How mutations in a nanobody change its predicted hold on a Parcubacteria cytotoxin

Our target was a cytotoxin from the Parcubacteria group, possibly one domain of a longer protein. Everything here, structures and binding outcomes alike, was computed, and nothing was measured at the bench.

The target chain reads: MHLVVRTDDFKRALTRLPSRIRELCDRQLAILESDWRDPRLHTKKLRLRDEIYSFRITSSYRAQFYFSVENRIIVFDVDHRKDAYRKRRR

The binder was a nanobody, a single antibody domain that grips mainly through three loops, CDR1 to CDR3. We counted residues straight along each chain, not by an antibody scheme.

The starting nanobody reads: QVQLQESGGGLVQAGGSLRLSCAASGRTSGIVAMGWYRQAPGKERELVATIKVGGETKYADSVRGRFTIARDNAKNTVYLQMNSLNPEDTAVYYCNAKRVSGFDGERYDYWGQGTQVTVSS

Structure prediction before any mutation:
């Protein structure tokens, strides 16, 4: 069990999402706090060396987190598949 | 986009100290590491110090024990405390931030304009 901390940037990103996605995110955050390895989260490690993880909100939305020095979970971003694609810039 | 603003450079006598600051603004979500690199005239840019969001630090051998990197996550700011400076530390110091795109895990590097540090004998 880890204390989950949401960054200000994450909170701002949430306000721009549809209300249904925000509600689903809140449920997933509660699960994350209880057990970050819960199968419902579909947690994956995005970058081995950087120790960055993501968890699923829906098939199109994922949020990202890392473990702090105090062993807390810091949730810092949430992205939609289309926005991540545009951010890639070939 | 991430913008990096360095400050704290200048002229100092050998044996002195300086504290560099670098503030990140813009799309700071996903910055997973920040650090300092330096480049002296006619030389390649070299790593000085880095700090990851989890707190892990790394230093060049030439600065270990003299320089300390720290990060204020609340302010998205990294600091480099430089003690016992010598003329070989004279260089332009560049702030670097490494950002990861959450969905694809792509890594981007951002650089400041640099700040001059000059150590006189």
């Amino acid at each position: 069990m880890h204390l989950v901390v949401r960054t200000d940037d994450f909170k701002r990103a949430l306000t721009r999402l549809p209300s249904r996605i925000r509600e689903l995110c809140d449920r997933q955050l509660a699960i994350l706090e209880s057990d970050w390895r819960d199968p419902r989260l579909h947690t994956k490690k995005l970058r081995l060396r950087d120790e960055i993880y993501s968890f699923r909100i829906t098939s199109s939305y994922r949020a990202q987190f890392y473990f702090s020095v105090e062993n807390r979970i810091i949730v810092f971003d949430v992205d939609h598949r289309k926005d991540a694609y545009r951010k890639r810039r070939r | 986009q991430v913008q990096l603003q360095e400050s704290g450079g200048g002229l100092v006598q050998a044996g002195g100290s300086l504290r560099l600051s670098c503030a990140a603004s813009g799309r700071t979500s996903g910055i997973v590491a920040m650090g300092w690199y330096r480049q002296a005239p006619g030389k390649e840019r070299e790593l000085v110090a880095t700090i990851k969001v989890g707190g892990e630090t790394k230093y060049a051998d030439s600065v270990r024990g003299r320089f300390t990197i720290a990060r204020d996550n609340a302010k998205n700011t990294v600091y480099l405390q430089m003690n016992s400076l010598n003329p070989e530390d004279t260089a332009v110091y560049y702030c670097n931030a490494k950002r990861v795109s959450g969905f694809d895990g792509e890594r981007y590097d951002y650089w400041g304009q640099g700040t001059q540090v000059t150590v006189s004998s």

In the starting model, CDR1 sat by the target's D9, where S29 hydrogen-bonded through both its backbone and its side chain. V32 packed on the target's D50 and I52. In CDR2, K52 hydrogen-bonded to the backbone of R49 and V53 packed on Y66. CDR3 did the most: F103 lay across R62, D79, H80, R81 and A84, E106 formed a salt bridge with R88, and R107 paired with D50 while sitting close to R47 and R49. The target surface is strongly charged, with acids such as D9, D50, D77 and D79 near a basic stretch that includes R47, K87, R88 and R89.

The first mutant carried S29→G in CDR1, at the serine that bonded to D9. It was predicted to bind about as well as the starting design, which stayed the best design so far. The model did not place G29 reliably, so its contacts can't be read. Glycine has no side chain to offer D9, so that side-chain bond probably counted for little.

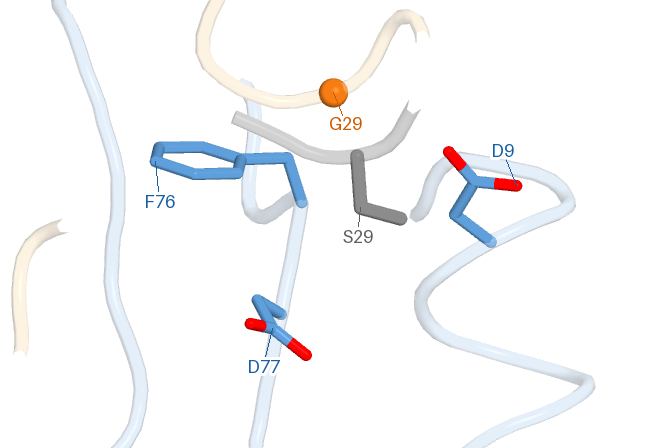
S29→G in close-up, with the old side chain in gray, the new one in orange and the target's D9, F76 and D77 in blue. Dashes in these pictures mark polar contacts in a single prediction; the text counts only contacts that most of the models share.

Next came R99→L in CDR3, where the arginine had no lasting contact with the target. Predicted binding was again level, and the starting design was kept. L99 found no steady partner either. Elsewhere, R27 gained a salt bridge with D77 and R107 lost its packing on R47. The likely reason for the tie is that R99 had little to lose in this pose.

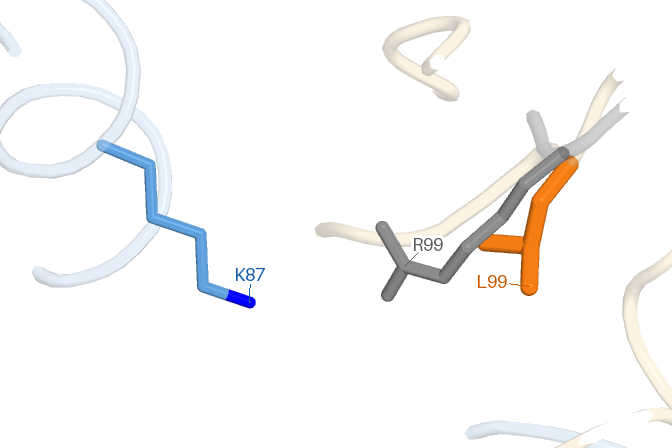
R99→L in close-up, with the target's K87.

The next mutant combined T28→D, V100→R and R107→F. T28 only grazed D9, V100 packed on R47, and R107 held its salt bridge with D50. The trio was predicted to bind worse, and it was dropped. No reliable placement emerged for the new residues. One plausible cause is D28, an acid set near the acidic D9, but the three changes can't be separated.

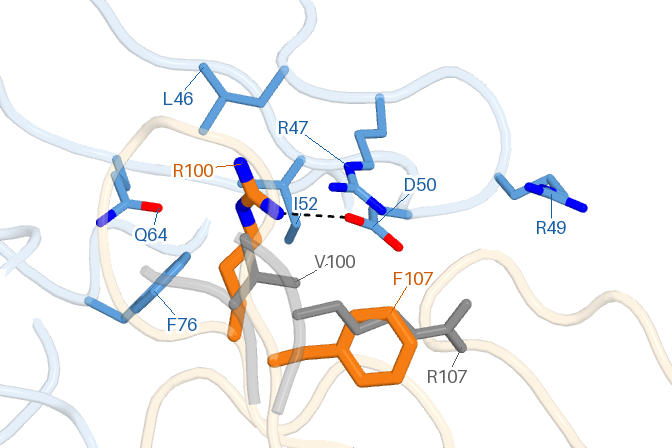
V100→R and R107→F in close-up, with the target's L46, R47, R49, D50, I52, Q64 and F76.

Then we looked at G30→D + G102→D + Y108→K. G30 sat lightly against F76, G102 lightly against Q64 and D79, and the side chain of Y108 hydrogen-bonded to the backbone of R88. This mutant too was predicted to bind worse, so the starting design still led. The new side chains could not be placed with confidence. Like charges may have hurt, with D102 near D79 and K108 near R88.

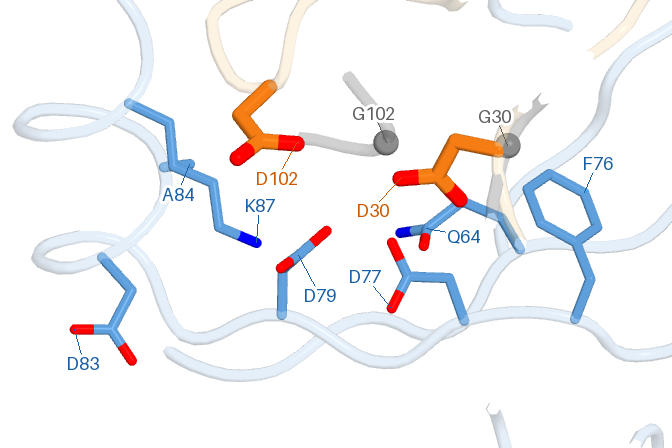
G102→D and G30→D, laid onto the earlier design's pose, with the target's Q64, F76, D77, D79, D83, A84 and K87.

G30 changed again in G30→Y + D104→L + G105→Q. Besides G30's light touch on F76, D104 lay near R88, and G105 hydrogen-bonded through its backbone to R47. The prediction was worse binding, and nothing was carried forward. The pose was too uncertain to show new contacts. Leucine can't supply the negative charge that D104 held near R88, which may be part of the cost.

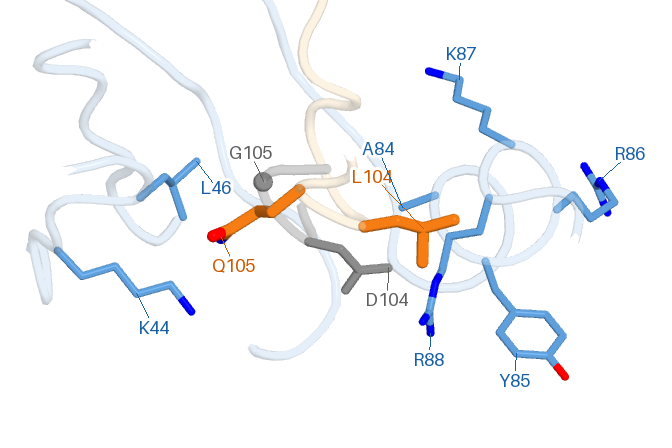
D104→L and G105→Q, laid onto the earlier design's pose, with the target's K44, L46, A84, Y85, R86, K87 and R88.

Y108→W came by itself, replacing the tyrosine that bonded to the backbone of R88. It was predicted to bind about equally well, and the starting design remained in place. W108 packed on R90 instead, while V100 let go of R47. Tryptophan is also a large aromatic residue, so it could probably still use this basic edge of the target.

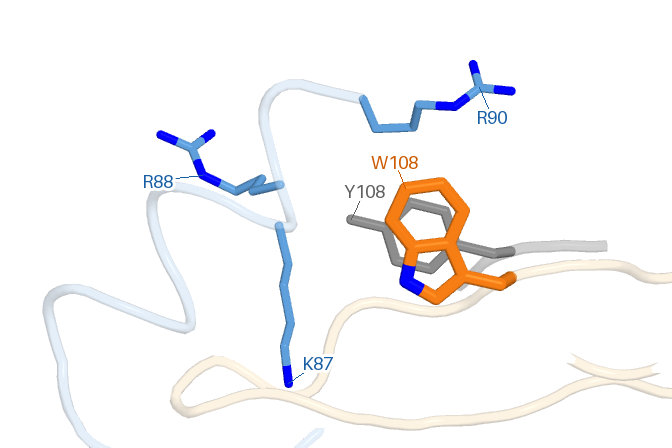
Y108→W in close-up, with the target's K87, R88 and R90.

S29→I + G30→V + D104→S returned to three familiar places: the serine bonded to D9, the glycine beside F76 and the aspartate near R88. The mutant was predicted to bind worse and was set aside. Again, no dependable contacts could be read. Since S29→G alone had cost nothing clear, losing the serine is a weak explanation; losing the acid near R88 is a likelier one, though unproven.

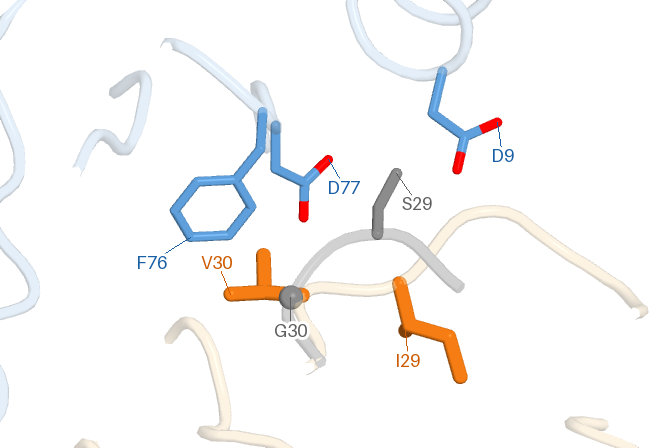
S29→I and G30→V, laid onto the earlier design's pose, with the target's D9, F76 and D77.

Now to CDR2, and G54→D alone. G54 brushed against F67 and V69. This mutant was predicted to bind far better, and D54 was carried forward in the new best design so far. D54 packed on Y66, and the whole pose shifted. R27 now formed salt bridges with D77 and D79, and S29 hydrogen-bonded to D77 instead of D9. V32 lost its packing on D50, and R107 its salt bridge there. Glycine has no side chain to reach Y66 and aspartate does, though the shifted pose may explain much of the gain.

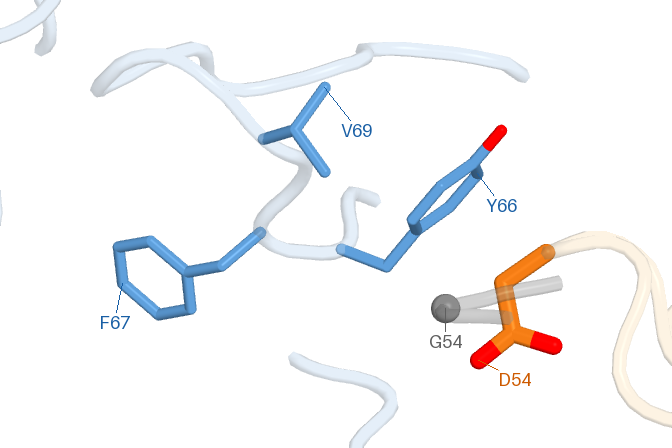
G54→D in close-up, with the target's Y66, F67 and V69.

On that design came R99→Y + F103→Y + D104→S. R99 now lightly touched D79, and D104 had a salt bridge with R88. F103 packed broadly on S60, Y61, R62, D79, H80 and R81, with a backbone hydrogen bond to K44. Predicted binding fell far below the best design so far, which kept its place. None of the three replacements settled convincingly. Serine can't form D104's salt bridge, a probable part of the loss.

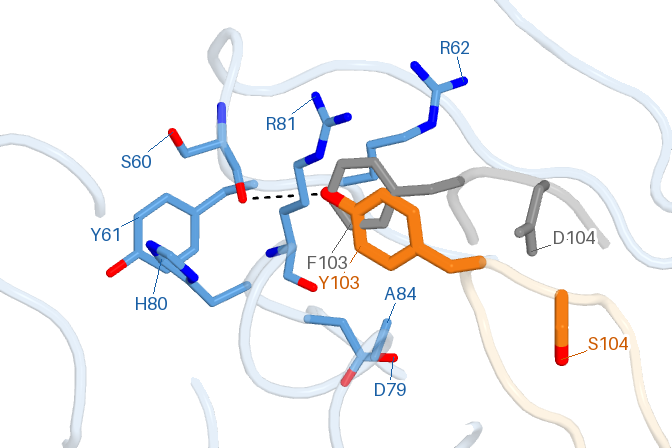
F103→Y and D104→S in close-up, with the target's S60, Y61, R62, D79, H80, R81 and A84.

Another mutant joined D54→L, S101→A and Y108→D. D54 packed on Y66, S101 lightly touched L46, Q64, D79 and A84, and Y108 packed on K87 and R88. It was predicted to bind far worse, so D54 stayed. The binder took a different pose: L54 packed on F67 and S68, A101 only grazed R49, and D108 held nothing steadily. Aspartate has no aromatic ring to replace the packing of Y108, which may have contributed.

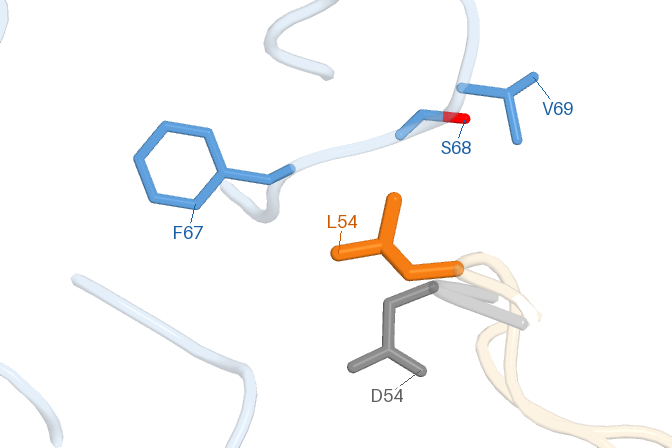
D54→L, with the old binder laid onto the new pose, and the target's F67, S68 and V69.

S29→T + G102→N + G105→H followed. S29 packed on D9 and D77 and bonded to D77. G102 made backbone hydrogen bonds to S54 and R62, and G105 made one to R47. The mutant was predicted to bind worse and was not kept. In a shifted pose, T29 touched R16 and D77 only lightly, N102 packed on R62 and Q64, and H105 packed on L46. V32 and K52 gained packing on Y66, but V100 lost R47 and F103 lost K44. Side chains added at the two glycines may have crowded out their backbone bonds.

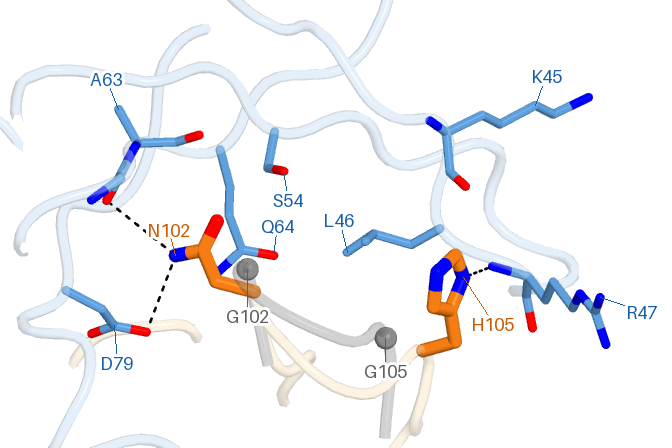
G102→N and G105→H in close-up, with the target's K45, L46, R47, S54, R62, A63, Q64 and D79.

Next, G30→N + F103→Y + G105→L. G30 lightly touched F76 and D77, F103 had its broad packing, and G105 its backbone bond to R47. Predicted binding was worse, and the best design so far was unchanged. N30 actually gained hydrogen bonds to D9 and D77, but the pose was different: Y103 packed only on A84, and L105 had no steady contact. The polar gains in CDR1 probably did not make up for what CDR3 lost.

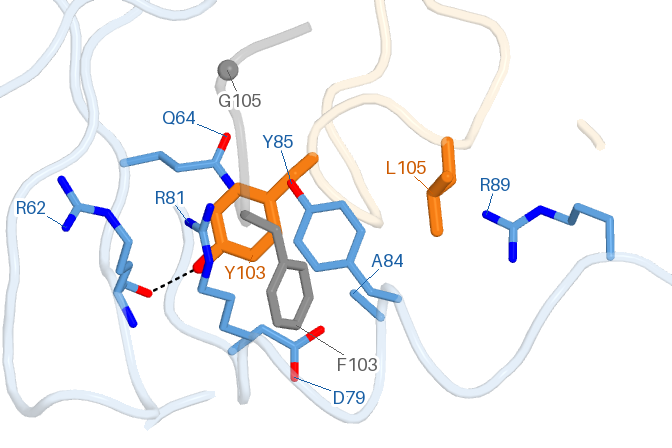
F103→Y and G105→L, with the old binder laid onto the new pose, and the target's R62, Q64, D79, R81, A84, Y85 and R89.

With S29→R + D54→S + F103→W, the residues replaced were the serine bonded to D77, the aspartate on Y66 and the broadly packed phenylalanine. The combination was predicted to bind far worse, and all three originals stayed. The model gave no trustworthy position for the replacements. Tryptophan is bulkier than phenylalanine and may not have fitted the same space.

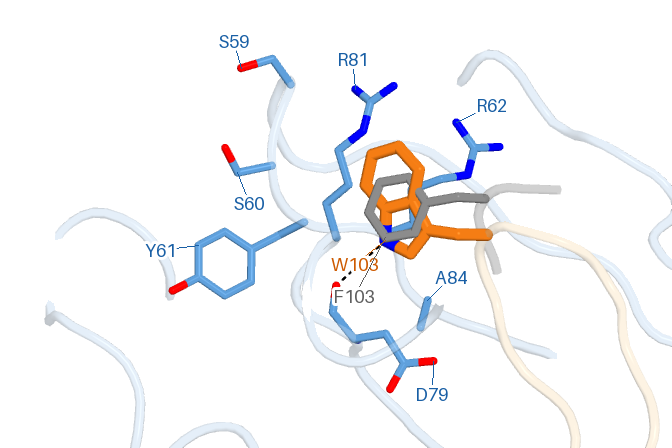
F103→W in close-up, with the target's S59, S60, Y61, R62, D79, R81 and A84.

Then D54→H + V100→R + R107→D. D54 packed on Y66. V100 packed on L46 and R47 with a backbone hydrogen bond to Q64, and R107 barely met R47. This mutant was predicted to bind far better, and all three mutations were carried forward. H54 kept the packing on Y66. R100 formed a salt bridge with D50 and kept its backbone bond to Q64, despite lying close to the like-charged R47. D107 formed a salt bridge with R47. R27 lost D77, and the bonds from K52 to R49 and F103 to K44 also went. The two new salt bridges are the likeliest source of the gain, though H54 arrived with them.

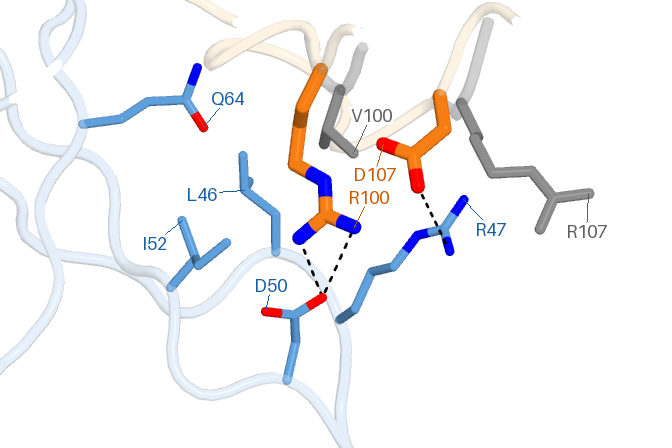
V100→R and R107→D in close-up, with the target's L46, R47, D50, I52 and Q64.

T28→M + D107→R + Y108→F came next. T28 now hydrogen-bonded to D9, D107 paired with R47, and Y108 packed on K87 and R88. Predicted binding dropped far below the best design so far, which stood. M28 barely met D9, R107 had no steady partner, and F108 only grazed K87. F103 regained its backbone bond to K44, but N76 lost D9 and G105 lost R47. Putting a positive charge back near R47 probably hurt, although T28 and Y108 changed too.

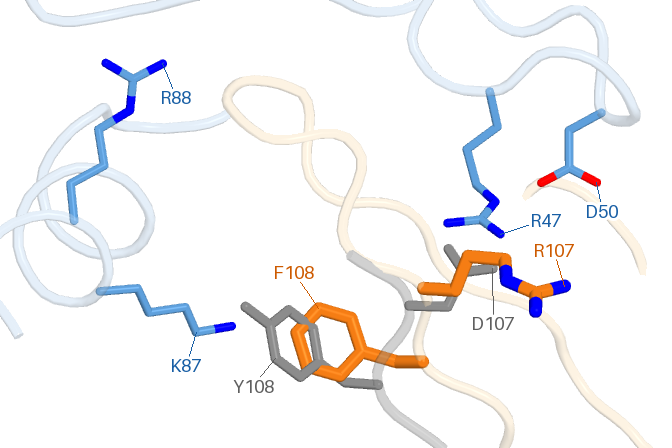
Y108→F and D107→R in close-up, with the target's R47, D50, K87 and R88.

V53→I + F103→A + E106→D was next. V53 packed on Y66 and F76 with a backbone bond to Y66, F103 packed on S60, Y61, R62, H80 and R81, and E106 lightly touched R47 and R88. The prediction was a tie, so the existing design stayed. I53 kept the packing but not the backbone bond, A103 reached only R81, and D106 brushed R47. The contacts don't explain why so much lost packing at 103 cost so little.

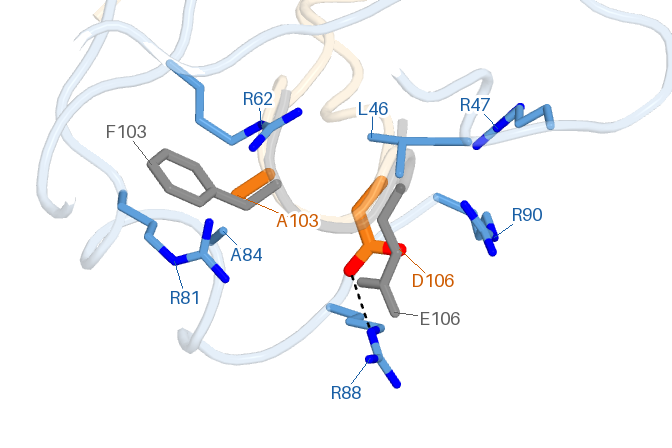
F103→A and E106→D in close-up, with the target's L46, R47, R62, R81, A84, R88 and R90.

K52→L + V53→I + E106→D shared two of those mutations but left F103 alone. K52 had no steady contact by now; V53 and E106 were as just described. This mutant was predicted to bind better, and all three mutations were carried forward. L52 packed on D50, I53 again held Y66 and F76, D106 still only grazed R47, and the side chain of H54 gained a hydrogen bond to the backbone of D50. Leucine may simply have made use of a position where lysine was idle. Keeping F103 could equally account for the difference from the previous mutant.

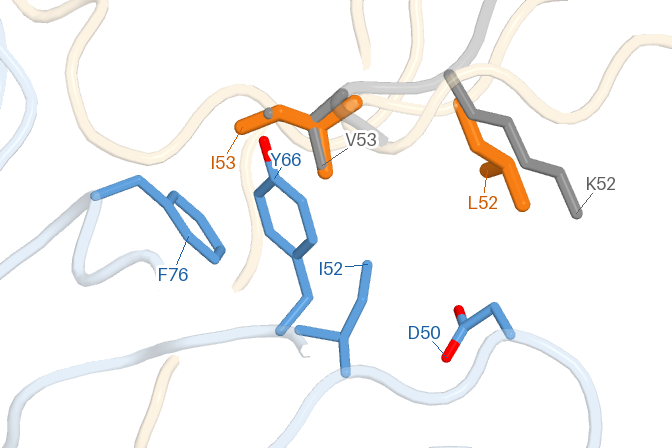
V53→I and K52→L in close-up, with the target's D50, I52, Y66 and F76.

That mutant was the best overall, and it was predicted to bind far better than the starting design. It carries K52→L, V53→I, G54→H, V100→R, E106→D and R107→D.

The final nanobody reads: QVQLQESGGGLVQAGGSLRLSCAASGRTSGIVAMGWYRQAPGKERELVATILIHGETKYADSVRGRFTIARDNAKNTVYLQMNSLNPEDTAVYYCNAKRRSGFDGDDYDYWGQGTQVTVSS

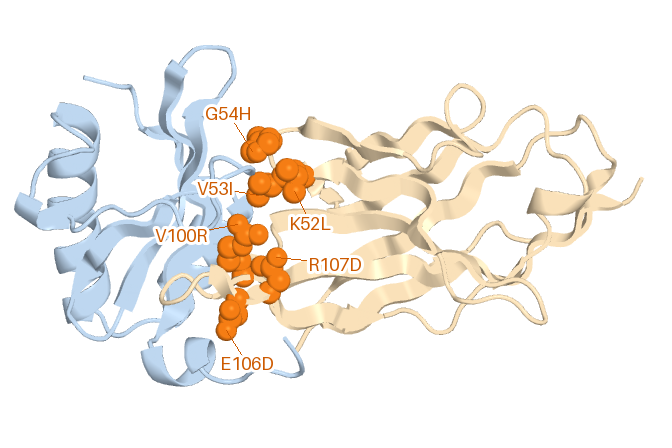
The whole final complex, with the target in pale blue, the binder in pale orange, and the side chains that differ from the start as orange spheres.

So what does this target want from a binder? Above all, the predictions favor charges that match the surface. In the final model R27 pairs with D79 and D83, R99 with D79 and R100 with D50, while D107 pairs with R47 and D109 with R89. At 107, aspartate arrived with a large predicted gain and arginine returned with a large loss, each time in company. R100 came with a loss in one combination and a gain in another, so it seems to depend on its neighbors.

In CDR2, position 54 wants a side chain that packs on Y66. Aspartate did so by itself, and histidine did so in a winning combination; leucine and serine appeared only in losing ones. Beside it, L52 and I53 give greasy packing on D50, Y66 and F76.

In CDR1, small polar T28 and S29 suit D9 and D77, though S29→G alone cost nothing clear. In CDR3, an aromatic residue at 108 suits the basic edge: tryptophan alone held level, while lysine, aspartate and phenylalanine came only in losing groups. F103 packs widely, and its tyrosine and tryptophan versions appeared only in losing mutants, yet alanine came in a tie, so its true weight is unclear.

As for what to avoid, the predictions count against side chains at G30, G102 and G105, and against losing the acid at D104. Every such mutant was predicted to bind worse, but always with other changes aboard, so these remain cautions rather than rules.